# Mutating a nanobody against an HPt domain-containing protein

Target, an HPt domain-containing protein: MQHRPTPSEPLWAAACGEHLDPEVIASLVDLGGEDEPDLIVELIDLFFEDADVRILDLENAFKAHDWDQVVRVAHTLKGASGTIGAIRLSEACKAVEMEARDGGLTSESLDRAIESHLSAQFSLVCLRAQLTGLDGGHQQRTA

Starting nanobody: DVQLVESGGGLVQPGGSLRLSCAASESPYRLYVMAWYRQGPGEQRELVAVIDNDDEIAYADSVKGRFTISRDNAKNMVYLLMSNLRPEDTAVYYCNRPLPNPWGQGTQVTVSS

This is the structural model for those sequences.
């Protein structure tokens, strides 16, 4: 369960922690270190670009009953979402991948992946804004 | 790509109010998360408010309590009601979904006495 907000916490903490793994996010921040402090922002932006395309591809493949394509796209999105810390999306994509292989994929499972994608998107937008310094002119870099 | 047209900006005195509108083209599937951003003179574009399809909402600290984001999915519209406006709210305001999507022209808000 993600961290529950209190009245004194920054607005982003309540929204950003609901669908993201805080340990993964911390690791990504550490990966940039002092040398690349904006690395996590770049990774978030790359994920947005890839994930929108992949969700559309997933939906189109489902409508076309192209189960091999559903498996391939779901597998890839599972990995990308796990890497950025969007763990619920990664789990939903894993379910879609497995069900498409087994011949039991339902529109409900696809809808859960789409919903999880939008929830991850909401949390990552809030996180990105926090990382790029909504706290005024002390921002080191722009995203 | 979602096409976005912002409107409703203008010149207003401090303490005044404006309501911005954002008309989005129909997307095959994906206007669930929408956001308002602004870019003041000489500043970088910054997130102001974000709303998802389930009415989860977040605001930048600088506008919390003064601005209200809302959406009408049947009309593909997103709104930003701005009240108690201050000179530092002067900016071009943009709506967008999270990257990557082309930016619209924006709508200018100028708060000046």
């Amino acid at each position: 369960m993600q961290h529950r907000p209190t009245p004194s916490e920054p607005l982003w903490a309540a929204a950003c922690g609901e669908h993201l793994d805080p340990e993964v996010i911390a690791s990504l921040v550490d990966l940039g270190g002092e040398d690349e402090p904006d690395l996590i922002v770049e990774l978030i932006d790359l994920f947005f670009e890839d994930a929108d395309v992949r969700i559309l591809d997933l939906e189109n493949a489902f409508k076309a009953h192209d189960w091999d394509q559903v498996v391939r796209v779901a597998h890839t999105l599972k990995g990308a979402s796990g890497t950025i810390g969007a763990i619920r999306l990664s789990e939903a994509c894993k379910a879609v991948e497995m069900e498409a292989r087994d011949g039991g994929l339902t529109s409900e499972s696809l809808d859960r992946a789409i919903e999880s994608h939008l929830s991850a998107q909401f949390s990552l937008v809030c996180l990105r804004a926090q990382l790029t310094g909504l706290d005024g002119g002390h921002q080191q870099r722009t995203a | 790509d979602v096409q976005l047209v912002e409107s409703g900006g203008g010149l207003v005195q401090p303490g005044g109010s404006l309501r911005l509108s954002c008309a989005a083209s129909e997307s095959p599937y994906r206007l669930y998360v929408m956001a308002w951003y602004r870019q003041g003179p000489g500043e970088q574009r910054e997130l102001v408010a974000v709303i998802d399809n389930d009415d989860e909402i977040a605001y930048a600290d600088s506008v919390k309590g003064r601005f209200t984001i809302s959406r009408d999915n049947a009309k593909n519209m997103v709104y930003l009601l701005m009240s108690n406006l201050r000179p530092e709210d002067t900016a071009v305001y943009y709506c967008n979904r999270p990257l990557p999507n082309p930016w619209g022209q924006g709508t200018q808000v100028t708060v000046s006495s």

The site is a helical surface of the target, with hydrophobic residues such as Phe48, Ile55, Leu56, Leu118, Phe122 and Val125 alongside acidic Glu49, Asp52 and Glu59. Numbering is sequential along each chain, with no antibody scheme applied. All structures and binding outcomes here are computed, not measured.

Each candidate is compared with the template, the best design so far. Mutations are always in the binder.

## Tyr32Leu

The predicted consequence of Tyr32Leu is weakened binding. This CDR1 tyrosine rests against target Leu118. Leucine keeps hydrophobicity but gives up the ring and hydroxyl; with no reliable pose for the candidate, the cause stays open.

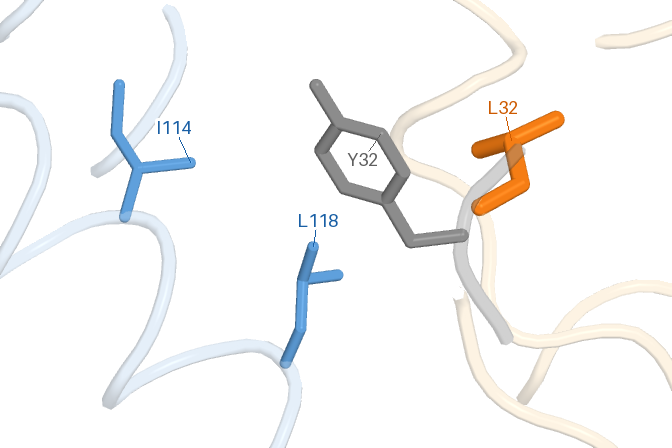
Tyr32Leu near target Ile114 and Leu118, with the old side chain gray, the new one orange and target residues blue. Only one of the repeated predictions is pictured each time, with dashes for its possible hydrogen bonds; the text goes by what most predictions agree on, which may be fewer bonds.

## Ala58Asp

Against the template, Ala58Asp is predicted to leave a far poorer binder. The CDR2 alanine just grazes target Phe122 and Cys126. The candidate has no dependable pose, but a carboxylate plausibly costs too much to desolvate beside these nonpolar groups.

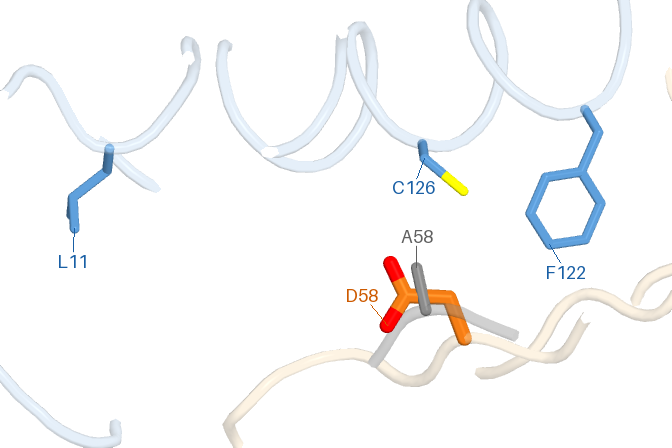
Ala58Asp near target Leu11, Phe122 and Cys126.

## Ile51Val, Tyr59Phe and Leu99Tyr

With Ile51Val, Tyr59Phe and Leu99Tyr, affinity will probably increase. In CDR2, position 51 still only brushes target Phe122, and 59 still lacks a steady contact. CDR3 position 99 goes from skimming target Asp45, Phe48, Glu49 and Asp52 to packing against Glu49.

The pose moves, bringing binder Leu31 onto target Leu56 and binder Asn53 onto target Leu118, though binder Arg30 nears the like-charged target Lys63. The extra packing may explain the gain, but no single mutation can take credit. This becomes the template.

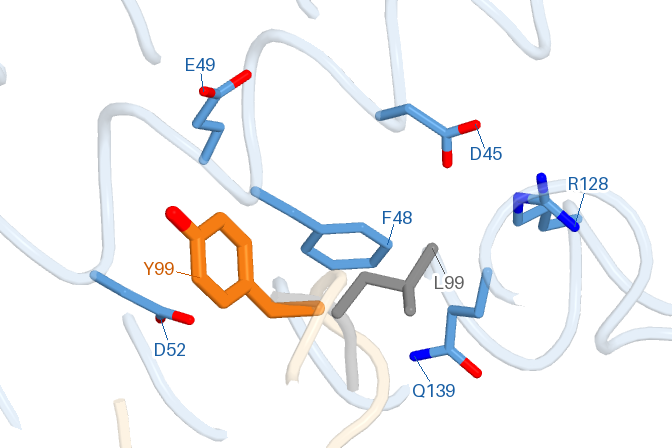
Leu99Tyr among target Asp45, Phe48, Glu49 and Asp52.

## Val33Ala, Tyr99Leu and Asn101Gln

Val33Ala, Tyr99Leu and Asn101Gln bring greatly weakened predicted binding. CDR1's Val33 sits against target Leu118, Gln121 and Phe122, with a backbone hydrogen bond to Gln121. Binder Tyr99 contacts target Glu49, while Asn101 has no steady partner. Shrinking two contacting side chains may be responsible, but no trustworthy pose emerges.

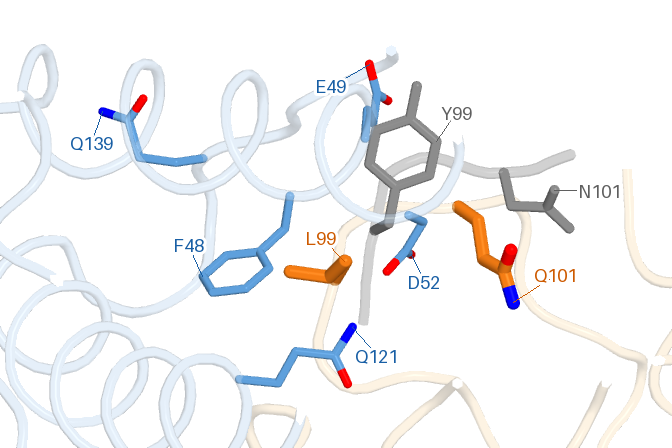
Tyr99Leu and Asn101Gln, with target Phe48, Glu49 and Asp52.

## Val33Met

Val33Met is predicted to make a much poorer binder than the template. No convincing pose is found. Methionine is longer and more flexible than valine, so I suspect it overfills the space by target Leu118, Gln121 and Phe122.

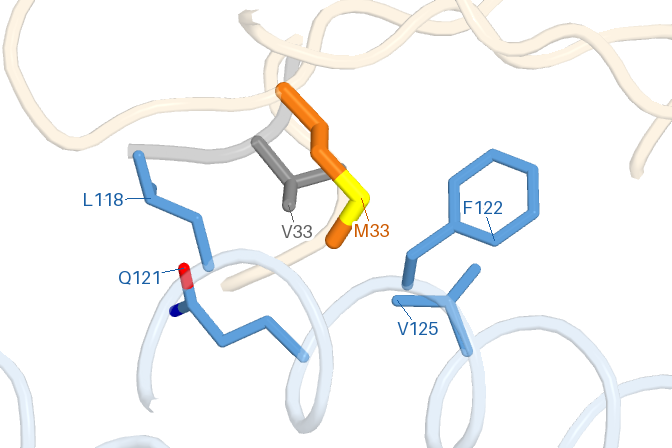
Val33Met by target Leu118, Gln121, Phe122 and Val125.

## Pro28Leu, Asn96Ile and Pro100Leu

Given Pro28Leu, Asn96Ile and Pro100Leu, affinity will probably fall sharply. CDR1 position 28 loses target Leu56, and CDR3 position 96 has no steady contact either way. In a shifted pose, binder Leu100 reaches target Asp52 and Tyr99 reaches target Arg128, but Leu31 leaves target Ile114 and Asn53 leaves target Leu118. Removing two prolines may also loosen the loops.

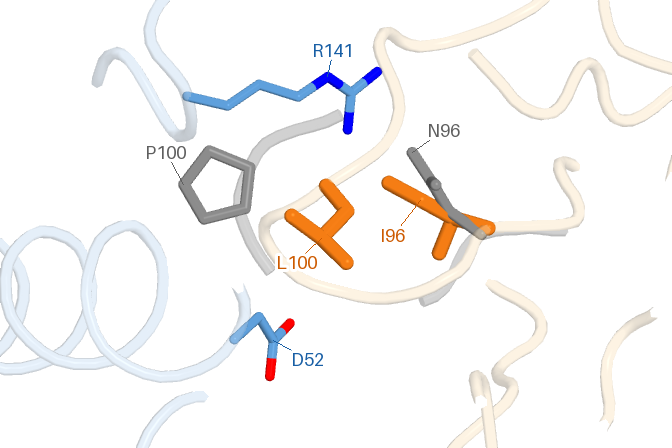
Pro100Leu and Asn96Ile, with target Asp52 and Arg141.

## Leu31Ala, Tyr32Asn and Tyr99Pro

The modelled result of Leu31Ala, Tyr32Asn and Tyr99Pro is weaker binding. Position 31 trades packing on target Ile55, Leu56 and Ile114 for a backbone hydrogen bond to His117. Position 32 swaps packing on target Asp52 for a hydrogen bond to it, and 99 moves from target Glu49 to Phe48.

As the pose changes, binder Val33 and Asn53 also lose target Leu118. The hydrogen bonds apparently cannot repay the lost hydrophobic burial.

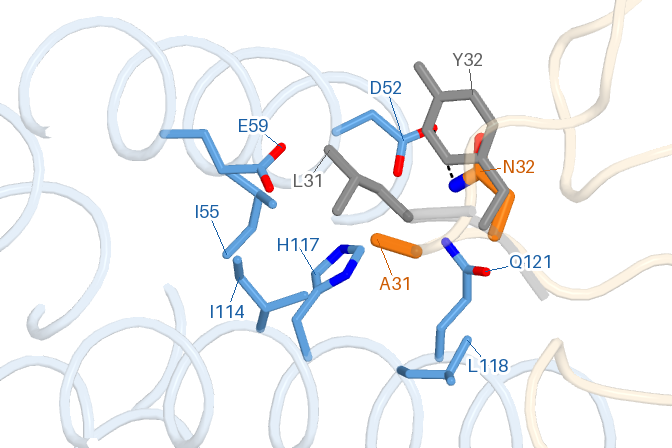
Leu31Ala and Tyr32Asn near target Asp52, Ile55, Ile114 and His117.

## Pro98Ile

Relative to the template, Pro98Ile is expected to give a far poorer binder. Isoleucine keeps this CDR3 proline's partners, target Phe48 and Val125, yet the pose moves and binder Leu31 loses target Ile114. Proline's ring restricts the backbone, so it may be setting the loop's shape.

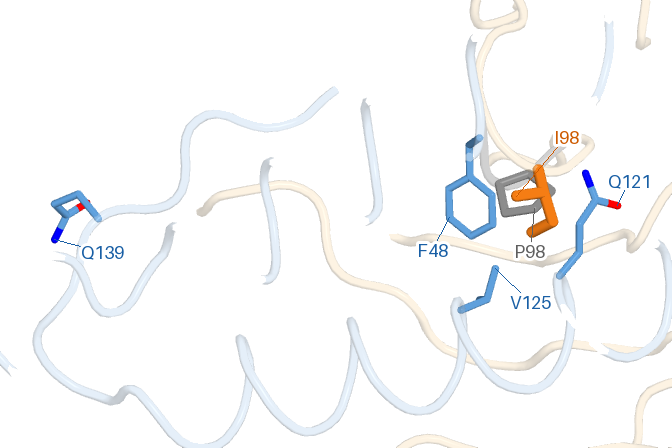
Pro98Ile beside target Phe48, Gln121 and Val125.

## Val33Ile

With Val33Ile, affinity will probably drop steeply. Isoleucine keeps target Leu118 and Gln121, but exchanges Phe122 for Val125 and loses the backbone hydrogen bond to Gln121. Together with the methionine result, this suggests that even one extra carbon pushes the binder out of register.

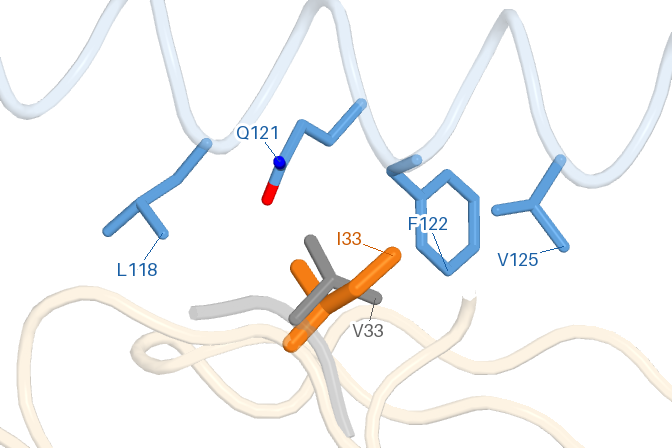
Val33Ile against target Leu118, Gln121, Phe122 and Val125.

## Pro98Val

The predicted effect of Pro98Val is much weaker binding. Valine retains target Val125 but loses Phe48, and the altered pose takes binder Ala58 off target Phe122. Valine is close to proline in size, which again points to ring shape or backbone restraint.

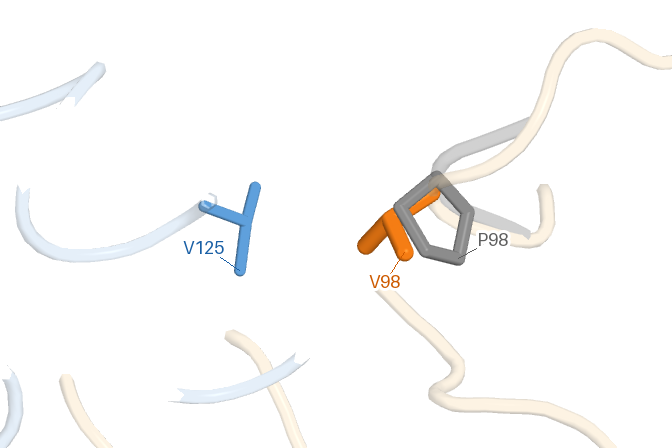
Pro98Val beside target Val125.

## Pro100Lys

Pro100Lys is predicted to leave a better binder than the template. The CDR3 proline has no steady contact in the template, whereas lysine lies along target Glu49 and forms a salt bridge with it. The pose adjusts, adding binder Val50 against target Val125 and Tyr99 against target Arg128. A long, positive side chain seems well suited to this acidic edge, and the mutation is carried forward.

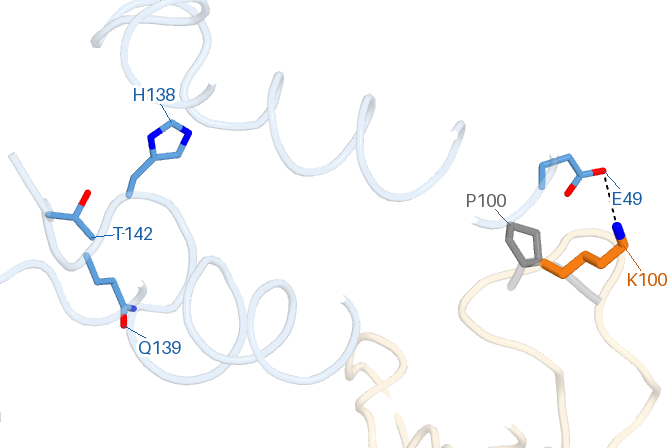
Pro100Lys with target Glu49, His138 and Gln139.

## Tyr32His

In the case of Tyr32His, affinity will probably stay about the same. Histidine keeps tyrosine's packing on target Asp52 and adds a hydrogen bond, whose benefit may be offset by desolvation. A flat, polar ring seems sufficient, and the template keeps tyrosine.

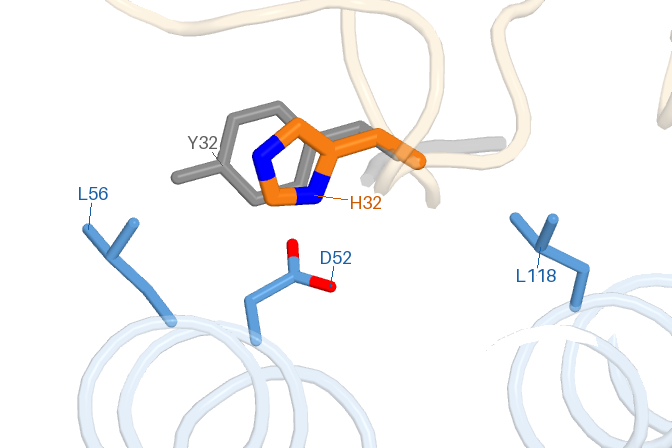
Tyr32His near target Asp52, Leu56 and Leu118.

## Leu31Phe

The computed consequence of Leu31Phe is severely weakened binding. Leucine nestles among target Ile55, Leu56, Glu59 and Ile114, with a backbone hydrogen bond to His117. Phenylalanine holds none of these, and the displaced binder's Lys100 stops packing on target Glu49. The rigid ring is probably too bulky for this spot.

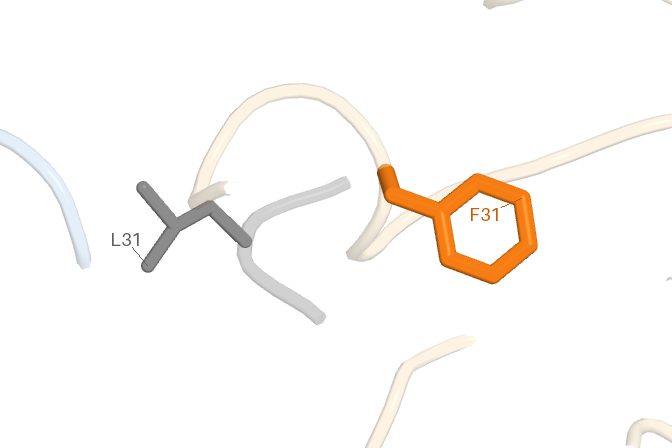
Leu31Phe, with no target residue close enough to draw.

## Leu31Tyr, Tyr32Arg and Pro98Arg

Against the template, Leu31Tyr, Tyr32Arg and Pro98Arg are predicted to yield a far poorer binder. Tyr31 loses leucine's contacts, and Arg32 leaves target Asp52 to graze Leu118. Arg98 gives up target Val125, but packs against Phe48, hydrogen-bonds to its backbone and forms salt bridges with Glu49 and Asp52.

The binder repositions, and its Tyr99 and Lys100 lose their packing on target Phe48 and Glu49, respectively. Attractive salt bridges evidently need not compensate for disruption elsewhere.

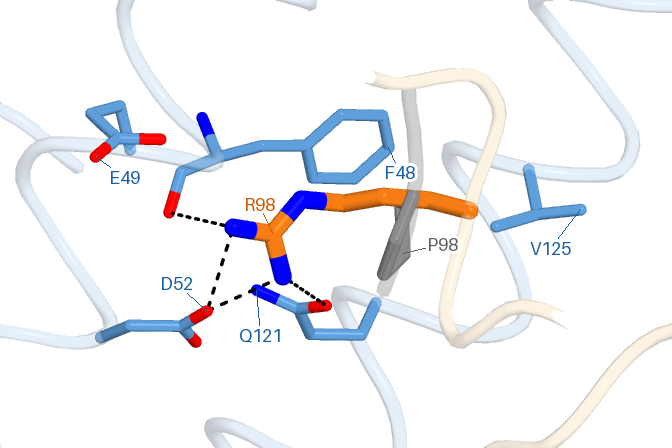
Pro98Arg among target Phe48, Glu49, Asp52 and Val125.

## Phe59Tyr

With Phe59Tyr, affinity will probably rise. Phenylalanine has no steady contact, and the restored tyrosine only brushes target Leu11 and Trp12, too little to explain the gain. It joins the template, and suggests that the earlier triple mutation improved despite Tyr59Phe.

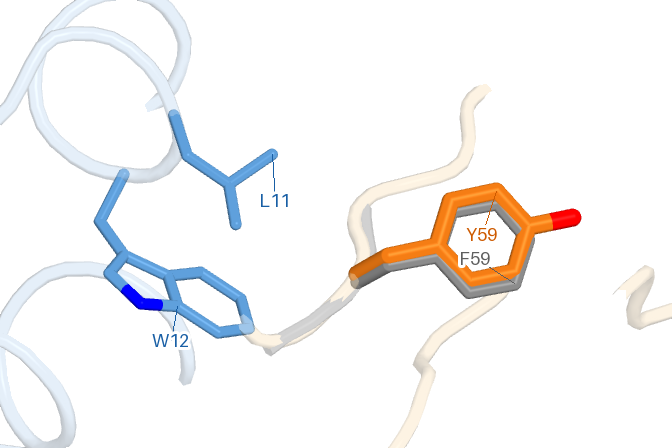
Phe59Tyr near target Leu11 and Trp12.

## Val50Met, Tyr99His and Lys100Pro

Val50Met, Tyr99His and Lys100Pro result in far weaker predicted binding. In the template, CDR2's Val50 contacts target Phe122 and Val125, Tyr99 contacts target Phe48 and Arg128, and Lys100 packs on target Glu49 and hydrogen-bonds to its backbone. The candidate has no reliable pose. Undoing the lysine likely contributes, but the other effects cannot be separated.

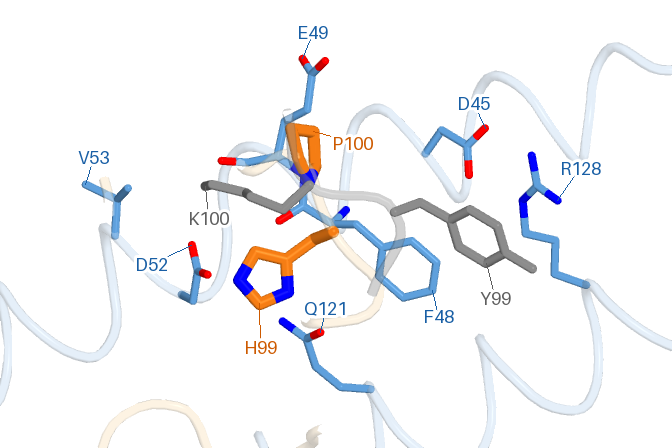
Tyr99His and Lys100Pro near target Phe48, Glu49 and Arg128.

## Pro28Tyr, Val33Ala and Tyr99Arg

Pro28Tyr, Val33Ala and Tyr99Arg are expected to make a much poorer binder than the template. Position 28 loses target Leu56. Ala33 makes a backbone hydrogen bond to target Gln121 but lacks valine's packing, and Arg99 keeps target Phe48 while losing Arg128.

In the new pose, binder Tyr32 gains target Ile55, His117 and a hydrogen bond to the Asp52 backbone, while Lys100 loses its bond to the target Glu49 backbone. The lost packing probably outweighs these gains.

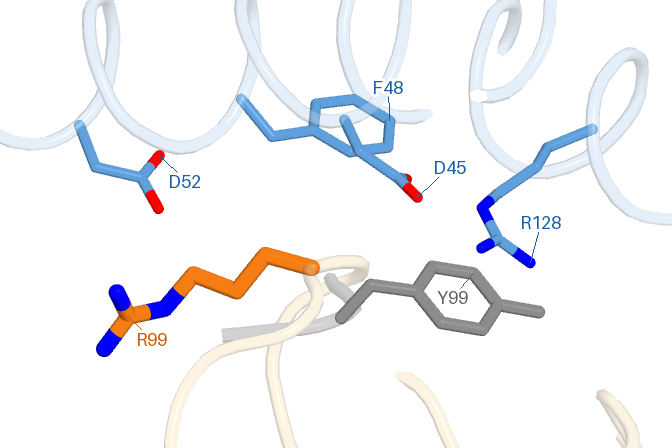
Tyr99Arg near target Asp45, Phe48, Asp52 and Arg128.

## The final design and what this target wants

The best design is the Phe59Tyr candidate, which differs from the start by Ile51Val, Leu99Tyr and Pro100Lys. It is predicted to bind far better, with a confidently modelled interface.

Final nanobody: DVQLVESGGGLVQPGGSLRLSCAASESPYRLYVMAWYRQGPGEQRELVAVVDNDDEIAYADSVKGRFTISRDNAKNMVYLLMSNLRPEDTAVYYCNRPYKNPWGQGTQVTVSS

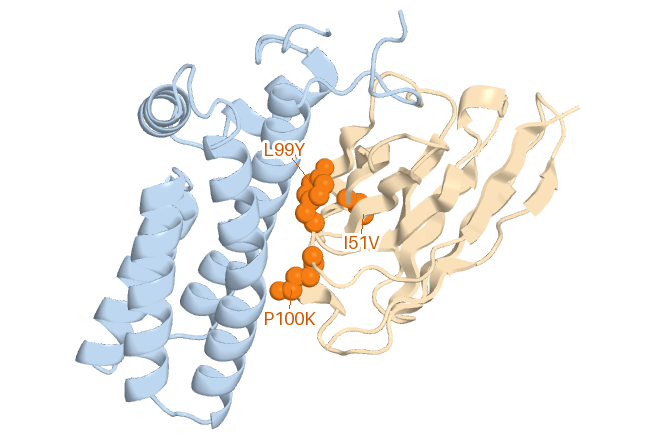
The final complex, with the target pale blue, the binder pale orange and side chains that differ from the start as orange spheres.

The predictions favor closely fitted nonpolar residues at the core: binder Leu31 against target Ile55, Leu56 and Ile114, Val33 against target Leu118, Gln121 and Phe122, and Pro98 against target Phe48 and Val125. Binder Val50 and Ala58 help cover target Phe122.

Around that core, they favor Lys100 at target Glu49, tyrosine or histidine at 32, and tyrosine at 59. Binder Arg30 and Arg97 form salt bridges with target Glu59 and Asp52, respectively, though neither is varied. Pro28 and Tyr99 look worth keeping, but their replacements come only in combinations.

The predictions disfavor aromatics at 31, resizing Val33, replacing Pro98 and an acid at 58. Above all, they argue against adding bulk or polar contacts at the expense of existing hydrophobic packing.